Nanobody substitutions against an Acidobacteriota luciferase domain-containing protein

The target was a luciferase domain-containing protein from an Acidobacteriota bacterium: MRNQIQQIQKEVISWNGVTSSPHRFGGIEFRFGDAEIGHLHLGGTLDIPFPISVRKQLLEEGLVEPHHYVPNSGWVTFRAAADNVPRALWLLQLSYLRYALKATRKLEPSGGPRTAALRQVFSELVRLVPRDTEAKEQPA

The starting nanobody, numbered sequentially along its chain, was: QVQLVESGGALVQPGGSLRLSCAASGFPFRLLIMRWYRQAPGKEREWVAGMMIITGSTSYEDSVKGRFTISRDDARNTVYLQMNSLKPEDTAVYYCNVPYREDYWGQGTQVTVSS

Predicted complex (target, then binder):
Amino acid sequence: MRNQIQQIQKEVISWNGVTSSPHRFGGIEFRFGDAEIGHLHLGGTLDIPFPISVRKQLLEEGLVEPHHYVPNSGWVTFRAAADNVPRALWLLQLSYLRYALKATRKLEPSGGPRTAALRQVFSELVRLVPRDTEAKEQPA
Amino acid sequence: QVQLVESGGALVQPGGSLRLSCAASGFPFRLLIMRWYRQAPGKEREWVAGMMIITGSTSYEDSVKGRFTISRDDARNTVYLQMNSLKPEDTAVYYCNVPYREDYWGQGTQVTVSS
Repeated sequence: MRNQIQQIQKEVISWNGVTSSPHRFGGIEFRFGDAEIGHLHLGGTLDIPFPISVRKQLLEEGLVEPHHYVPNSGWVTFRAAADNVPRALWLLQLSYLRYALKATRKLEPSGGPRTAALRQVFSELVRLVPRDTEAKEQPA
Repeated sequence: QVQLVESGGALVQPGGSLRLSCAASGFPFRLLIMRWYRQAPGKEREWVAGMMIITGSTSYEDSVKGRFTISRDDARNTVYLQMNSLKPEDTAVYYCNVPYREDYWGQGTQVTVSS
């Protein structure tokens, strides 16, 4: 249990711009600037915020669980263990990329190439979950 | 269909240099976090370095920081690990790792640092 928590913390805080701080009940909170990208409880429960549409897809594919306290939010829950640390990192990567790309978007007008790239990034990463039927209607 | 292939492992003297490559095929390369792990005989596999391709952000385990450098060639879907000032404790099989839909690993490449 603590080995998985320490491993996740060590790898995630190595990502550029990420810091960690205490979370309630002895947990660890990961942030990019002022945005929380997720938090990890002592028991290995990992809670991660996503846009509502991304949360919906992750739940439909069975990769995460609804958050037990805020079921109608963007939050999801994943139980980290020794054998699934890479999946925990993949989920945290998705949250981190959302905020990291959002930070670069502040340099553009609303809409434009970075907005399209952000949407494409999230669409492609969510496609790694085996759901591909809606993407086929994109015009060339 | 997806594949990670490491190469470049060799026998080198202490203080020497070596460059490892990890070619990623069948992946949307720009979306990857490409990571290097290593496993010394009788030890658990340990994280060494990583690069988030889309941002170019890099990170290093403390014992290699300043000696190892990750770089990439986007046209070849390849990540490199430049290893300088090599020490005997760097001796290990080096693995490329991508947490994608599943957790993907290459076959490994042996690095031996021996006087």

All structures and binding effects described here came from prediction rather than measurement.

The first step was I54Y+E102Y. In CDR2, I54 lay against the target's V121, while E102 in CDR3 only grazed its R87. Introduced into the starting sequence, the pair produced a predicted gain in binding and became the parent sequence. Y54 reached the target's L97 and L118 as well as V121, and the binder's T55 picked up target Y96. Y102 still only grazed R87, so fuller coverage of the hydrophobic patch was the likelier cause, though neither substitution was tried alone.

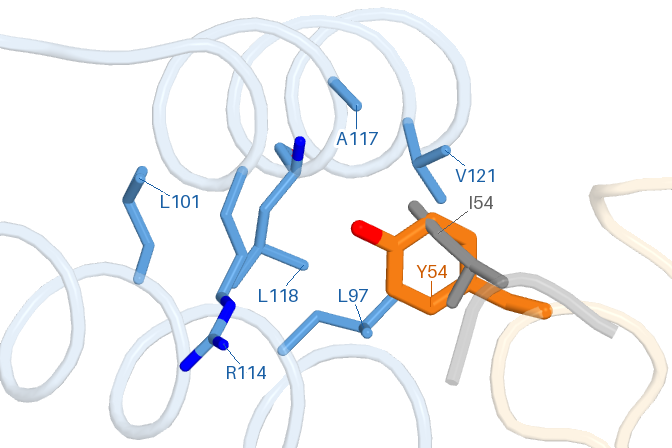
I54Y near target L97, L118 and V121, with the old side chain gray, the new one orange and target residues blue. Dashes in these pictures mark polar contacts in a single prediction; a bond that most other predictions lack is treated as absent in the text.

Next came S59R+Y100M. S59 in CDR2 lightly touched the target's K10, E11 and S14, and Y100 in CDR3 rested on target L128 and made a backbone hydrogen bond to R87. As a result of the pair, predicted affinity decreased sharply. The model could not place the variant reliably, leaving no contacts to interpret, although a long arginine may have been too bulky at 59.

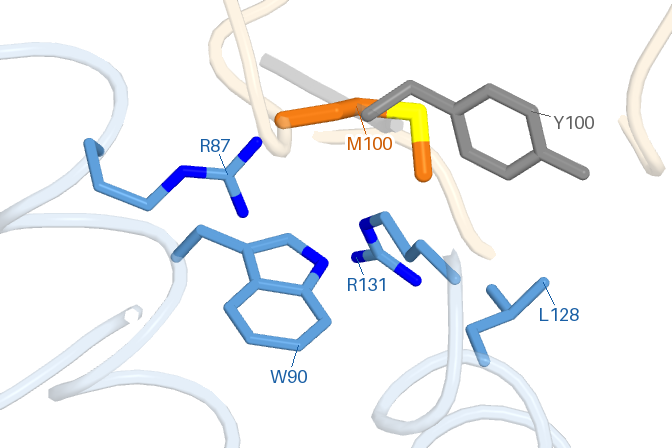
Y100M overlaid on the parent's pose, near target R87, W90 and L128.

In L31T+D103L, the CDR1 residue L31 had lain against the target's V121, E124 and L125, with a backbone hydrogen bond to Q93, and D103 in CDR3 had touched target P86. According to the structural model, the pair greatly decreased binding. T31 kept E124 and L125 but lost V121 and the hydrogen bond, while L103 stayed on P86. The weaker CDR1 attachment may have been responsible.

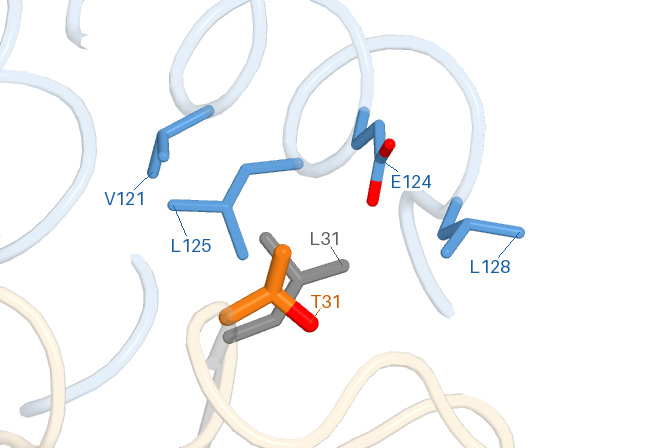
L31T beside target V121, E124 and L125.

R35L+Y54F altered R35 in CDR1, which formed a salt bridge with the target's E11 and touched L89, and Y54, which covered target L97, L118 and V121. In this binder, the pair strongly reduced predicted binding. No dependable pose emerged. Leucine could not offer E11 a polar partner, a plausible cost that could not be separated from losing the tyrosine hydroxyl.

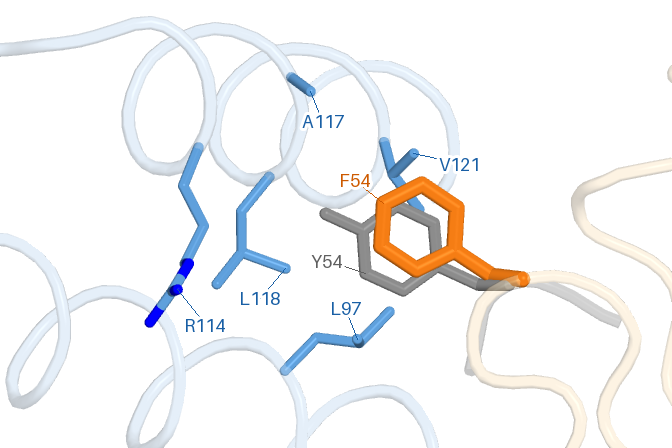
Y54F overlaid on the parent's pose, near target L97, L118 and V121.

R35F+Y102W replaced the same salt-bridging arginine along with Y102, which was at the fringe of the target's R87. Once both were introduced, the binder was expected to bind much more loosely. Its position on the target was again uncertain. Like leucine, phenylalanine could not hydrogen-bond to E11, although the tryptophan may also have contributed.

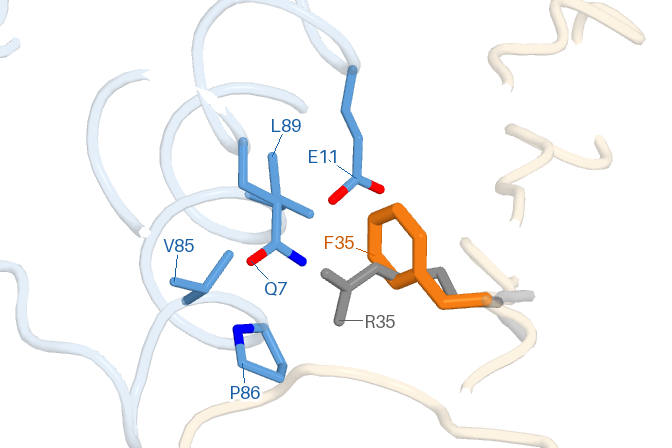
R35F overlaid on the parent's pose, near target E11, P86 and L89.

R35H then changed the arginine alone, at its site against the target's E11 and L89. Introduced into the parent sequence, it produced a gain in modelled binding and was carried forward. H35 hydrogen-bonded to E11 and touched target P86. The binder's W47 also gained a hydrogen bond to E11, while its N97 and P99 met target P86 and W90, respectively. The shorter side chain probably let the surfaces settle closer while still satisfying E11.

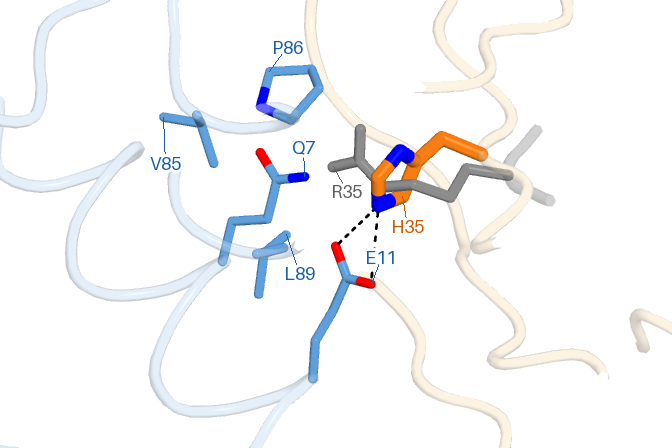
R35H among target E11, P86 and L89.

Y54M+Y100L exchanged two tyrosines, Y54 on the target's L97, L118 and V121, and Y100 on its L128 and R87. As a result, predicted affinity decreased. M54 no longer reached L118, and L100 kept L128 but lost the backbone hydrogen bond to R87. The binder's P99 also left target W90. Thinner hydrophobic coverage may have outweighed the contacts gained elsewhere.

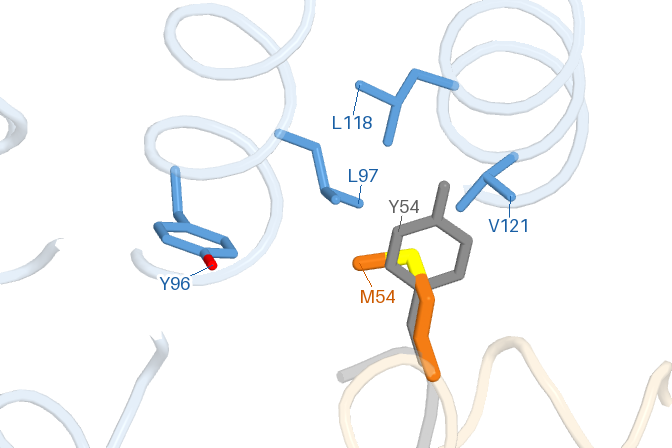
Y54M near target L97, L118 and V121.

P99R replaced a CDR3 proline that sat against the target's P86 and W90. According to the structural model, it decreased binding substantially. R99 touched P86 and R87, bringing two positive charges together, and the binder lost several contacts, including the hydrogen bond from W47 to target E11. Repulsion and the loss of proline's compact ring probably unsettled the interface.

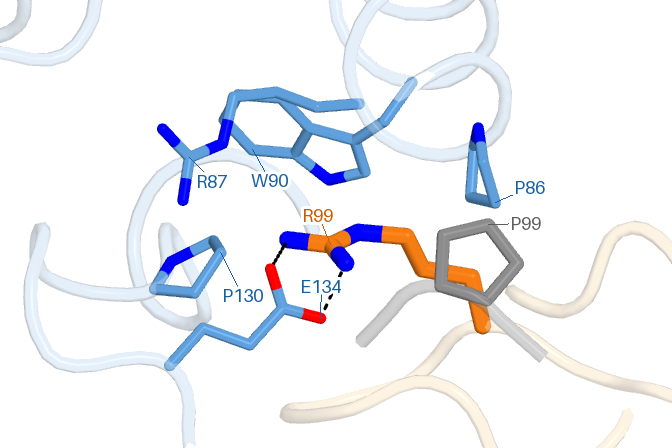
P99R near target P86, R87 and W90.

Y102M+Y104F involved CDR3 residues near the target's C-terminal end, where Y102 touched K136 and Y104 brushed E137. In this binder, the pair reduced predicted binding. M102 only skimmed target R87, and F104 found no lasting partner. The binder's I33 and P99 also lost target W15 and W90, respectively, so the cost may have been partly indirect.

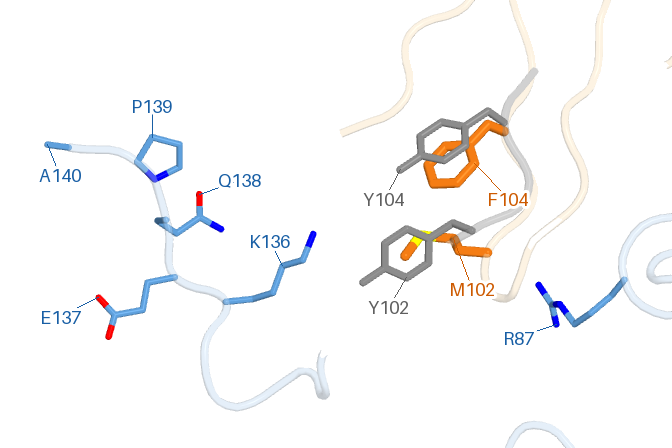
Y102M+Y104F near target R87, K136 and E137.

S59F put an aromatic ring in place of the serine next to the target's E11. With this substitution, the binder was predicted to bind far more loosely. No reliable complex was obtained. Together with the arginine variant, this suggested little room for a large side chain against that target helix.

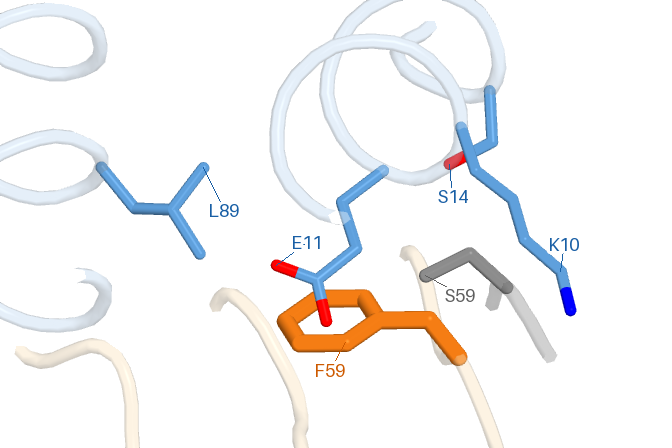
S59F near target K10, E11 and S14.

L31T+D103L was then tried on the parent sequence containing H35. L31 still met the target's Q93, V121, E124 and L125, while D103 only brushed its D83, P86 and R87. Introduced here, the pair produced a predicted gain in binding and was kept. T31 again gave up V121 but this time preserved the backbone hydrogen bond to Q93, and L103 lay against both P86 and R87. The two backgrounds differed only at 35, so H35 may have allowed a seating that suited the pair.

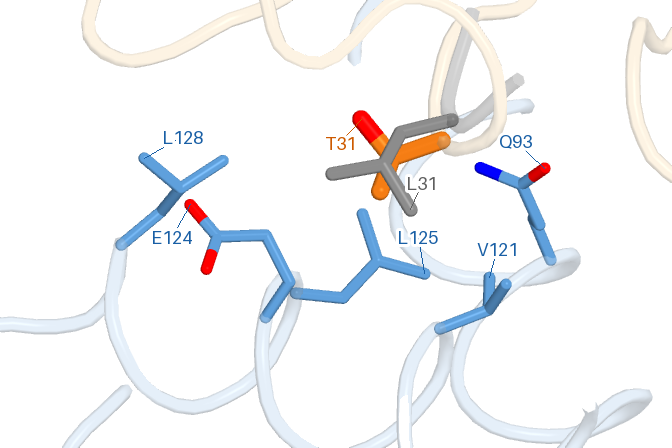
L31T beside target Q93, E124 and L125.

R30Q+S59F changed R30 in CDR1, which rested on the target's V121, and S59, still beside target E11. As a result of the pair, computed affinity fell steeply. Q30 made only faint contact with V121, while F59 remained against E11. These contacts did not explain so large a drop, but S59F had already been unfavorable alone.

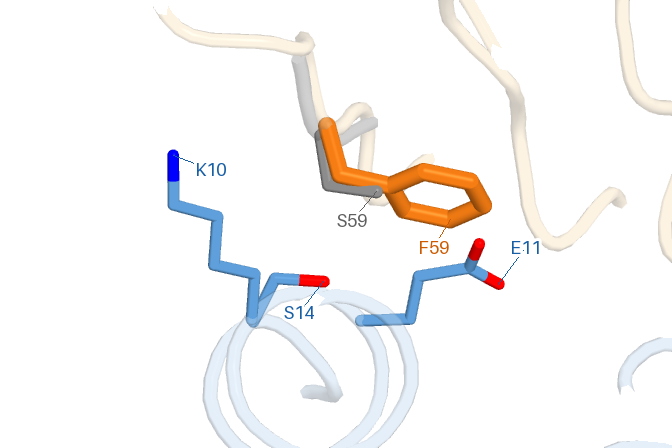
S59F beside target K10, E11 and S14.

N97R+P99D altered two CDR3 residues, N97 on the target's P86 and P99 on its P86, R87 and W90. According to the structural model, the pair decreased binding. R97 only grazed target D83. D99 formed a salt bridge with R87 but lost W90, and the binder's Y100 lost its backbone hydrogen bond to R87. Pairing the charges apparently did not make up for the lost fit.

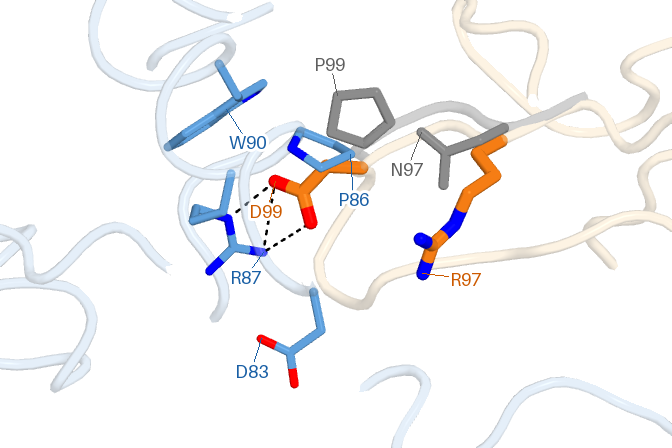
N97R+P99D near target D83, P86, R87 and W90.

Y100K replaced the tyrosine that lay on the target's L128 and bonded to R87 through its backbone. In this binder, it did not appreciably alter predicted binding, and the parent sequence was retained. K100 still touched L128, presumably with its aliphatic stem. The hydrogen bond disappeared, but a salt bridge between the binder's R30 and target E124 may have compensated.

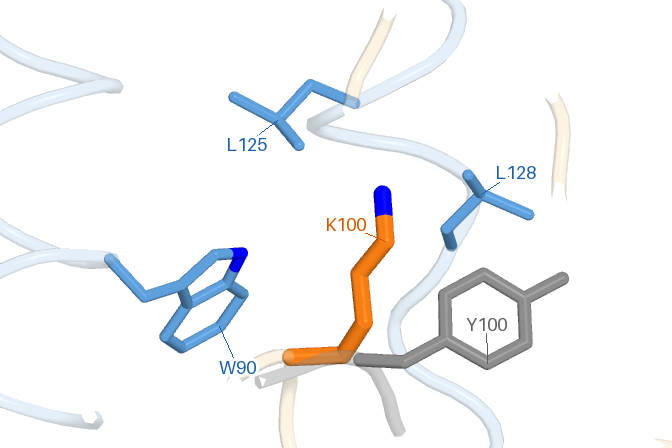
Y100K near target W90, L125 and L128.

S57I changed a CDR2 serine that touched the target's S14 and W15 and hydrogen-bonded to the S14 backbone. With isoleucine there, the binder was expected to bind much more loosely. The model settled on no trustworthy pose. A branched side chain without a hydroxyl probably both crowded the site and removed the bond.

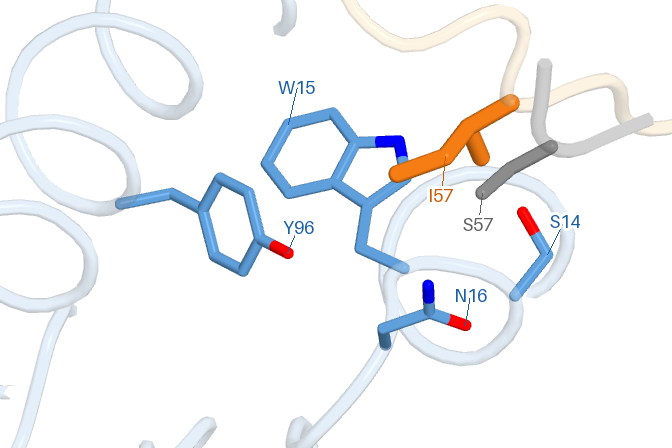
S57I near target S14, W15 and N16.

L32R replaced a CDR1 leucine in slight contact with the target's Q93. Introduced into the parent sequence, it produced a loss in predicted binding. R32 only brushed target W90, Q93, L125 and L128, and the binder's S57 lost its close fit against target S14. A charge without an acidic partner probably suited this largely hydrophobic surface poorly.

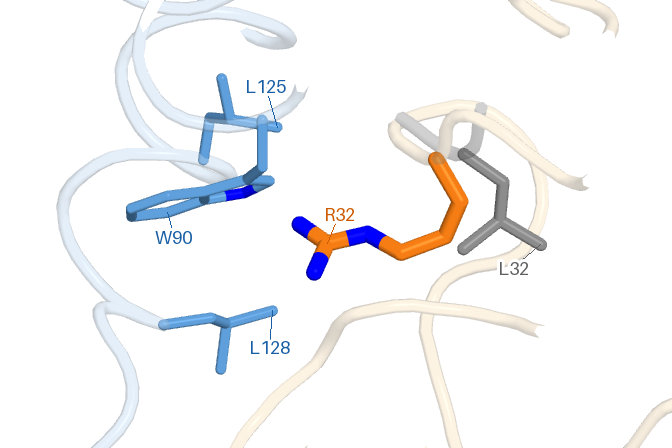
L32R near target W90, L125 and L128.

The best design overall carried L31T+R35H+I54Y+E102Y+D103L. It had a confidently modelled interface and was predicted to bind far better than the starting nanobody: QVQLVESGGALVQPGGSLRLSCAASGFPFRTLIMHWYRQAPGKEREWVAGMMIYTGSTSYEDSVKGRFTISRDDARNTVYLQMNSLKPEDTAVYYCNVPYRYLYWGQGTQVTVSS

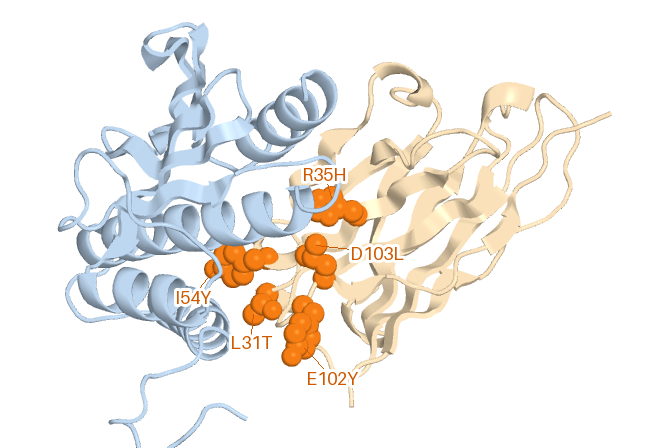
The final complex, with the target pale blue, the binder pale orange and side chains that differ from the start as orange spheres.

The predictions favored a compact hydrogen-bonding residue at binder position 35, where histidine joined W47 in engaging the target's E11. They favored small serines at 57 and 59 against the target's E11 to W15 stretch, and proline at 99 against its P86, R87 and W90. Tyrosine at 54 covered the target's L97, L118 and V121, although it was only tested in paired substitutions. T31, with its backbone bonded to target Q93, and L103, against target P86 and R87, were favored together only with H35 present. Position 100 accepted either tyrosine or lysine against target L128. The predictions argued against bulk at 57 or 59 and arginine at 32 or 99 and, less certainly because the changes came in pairs, against nonpolar residues at 35 and aspartate at 99.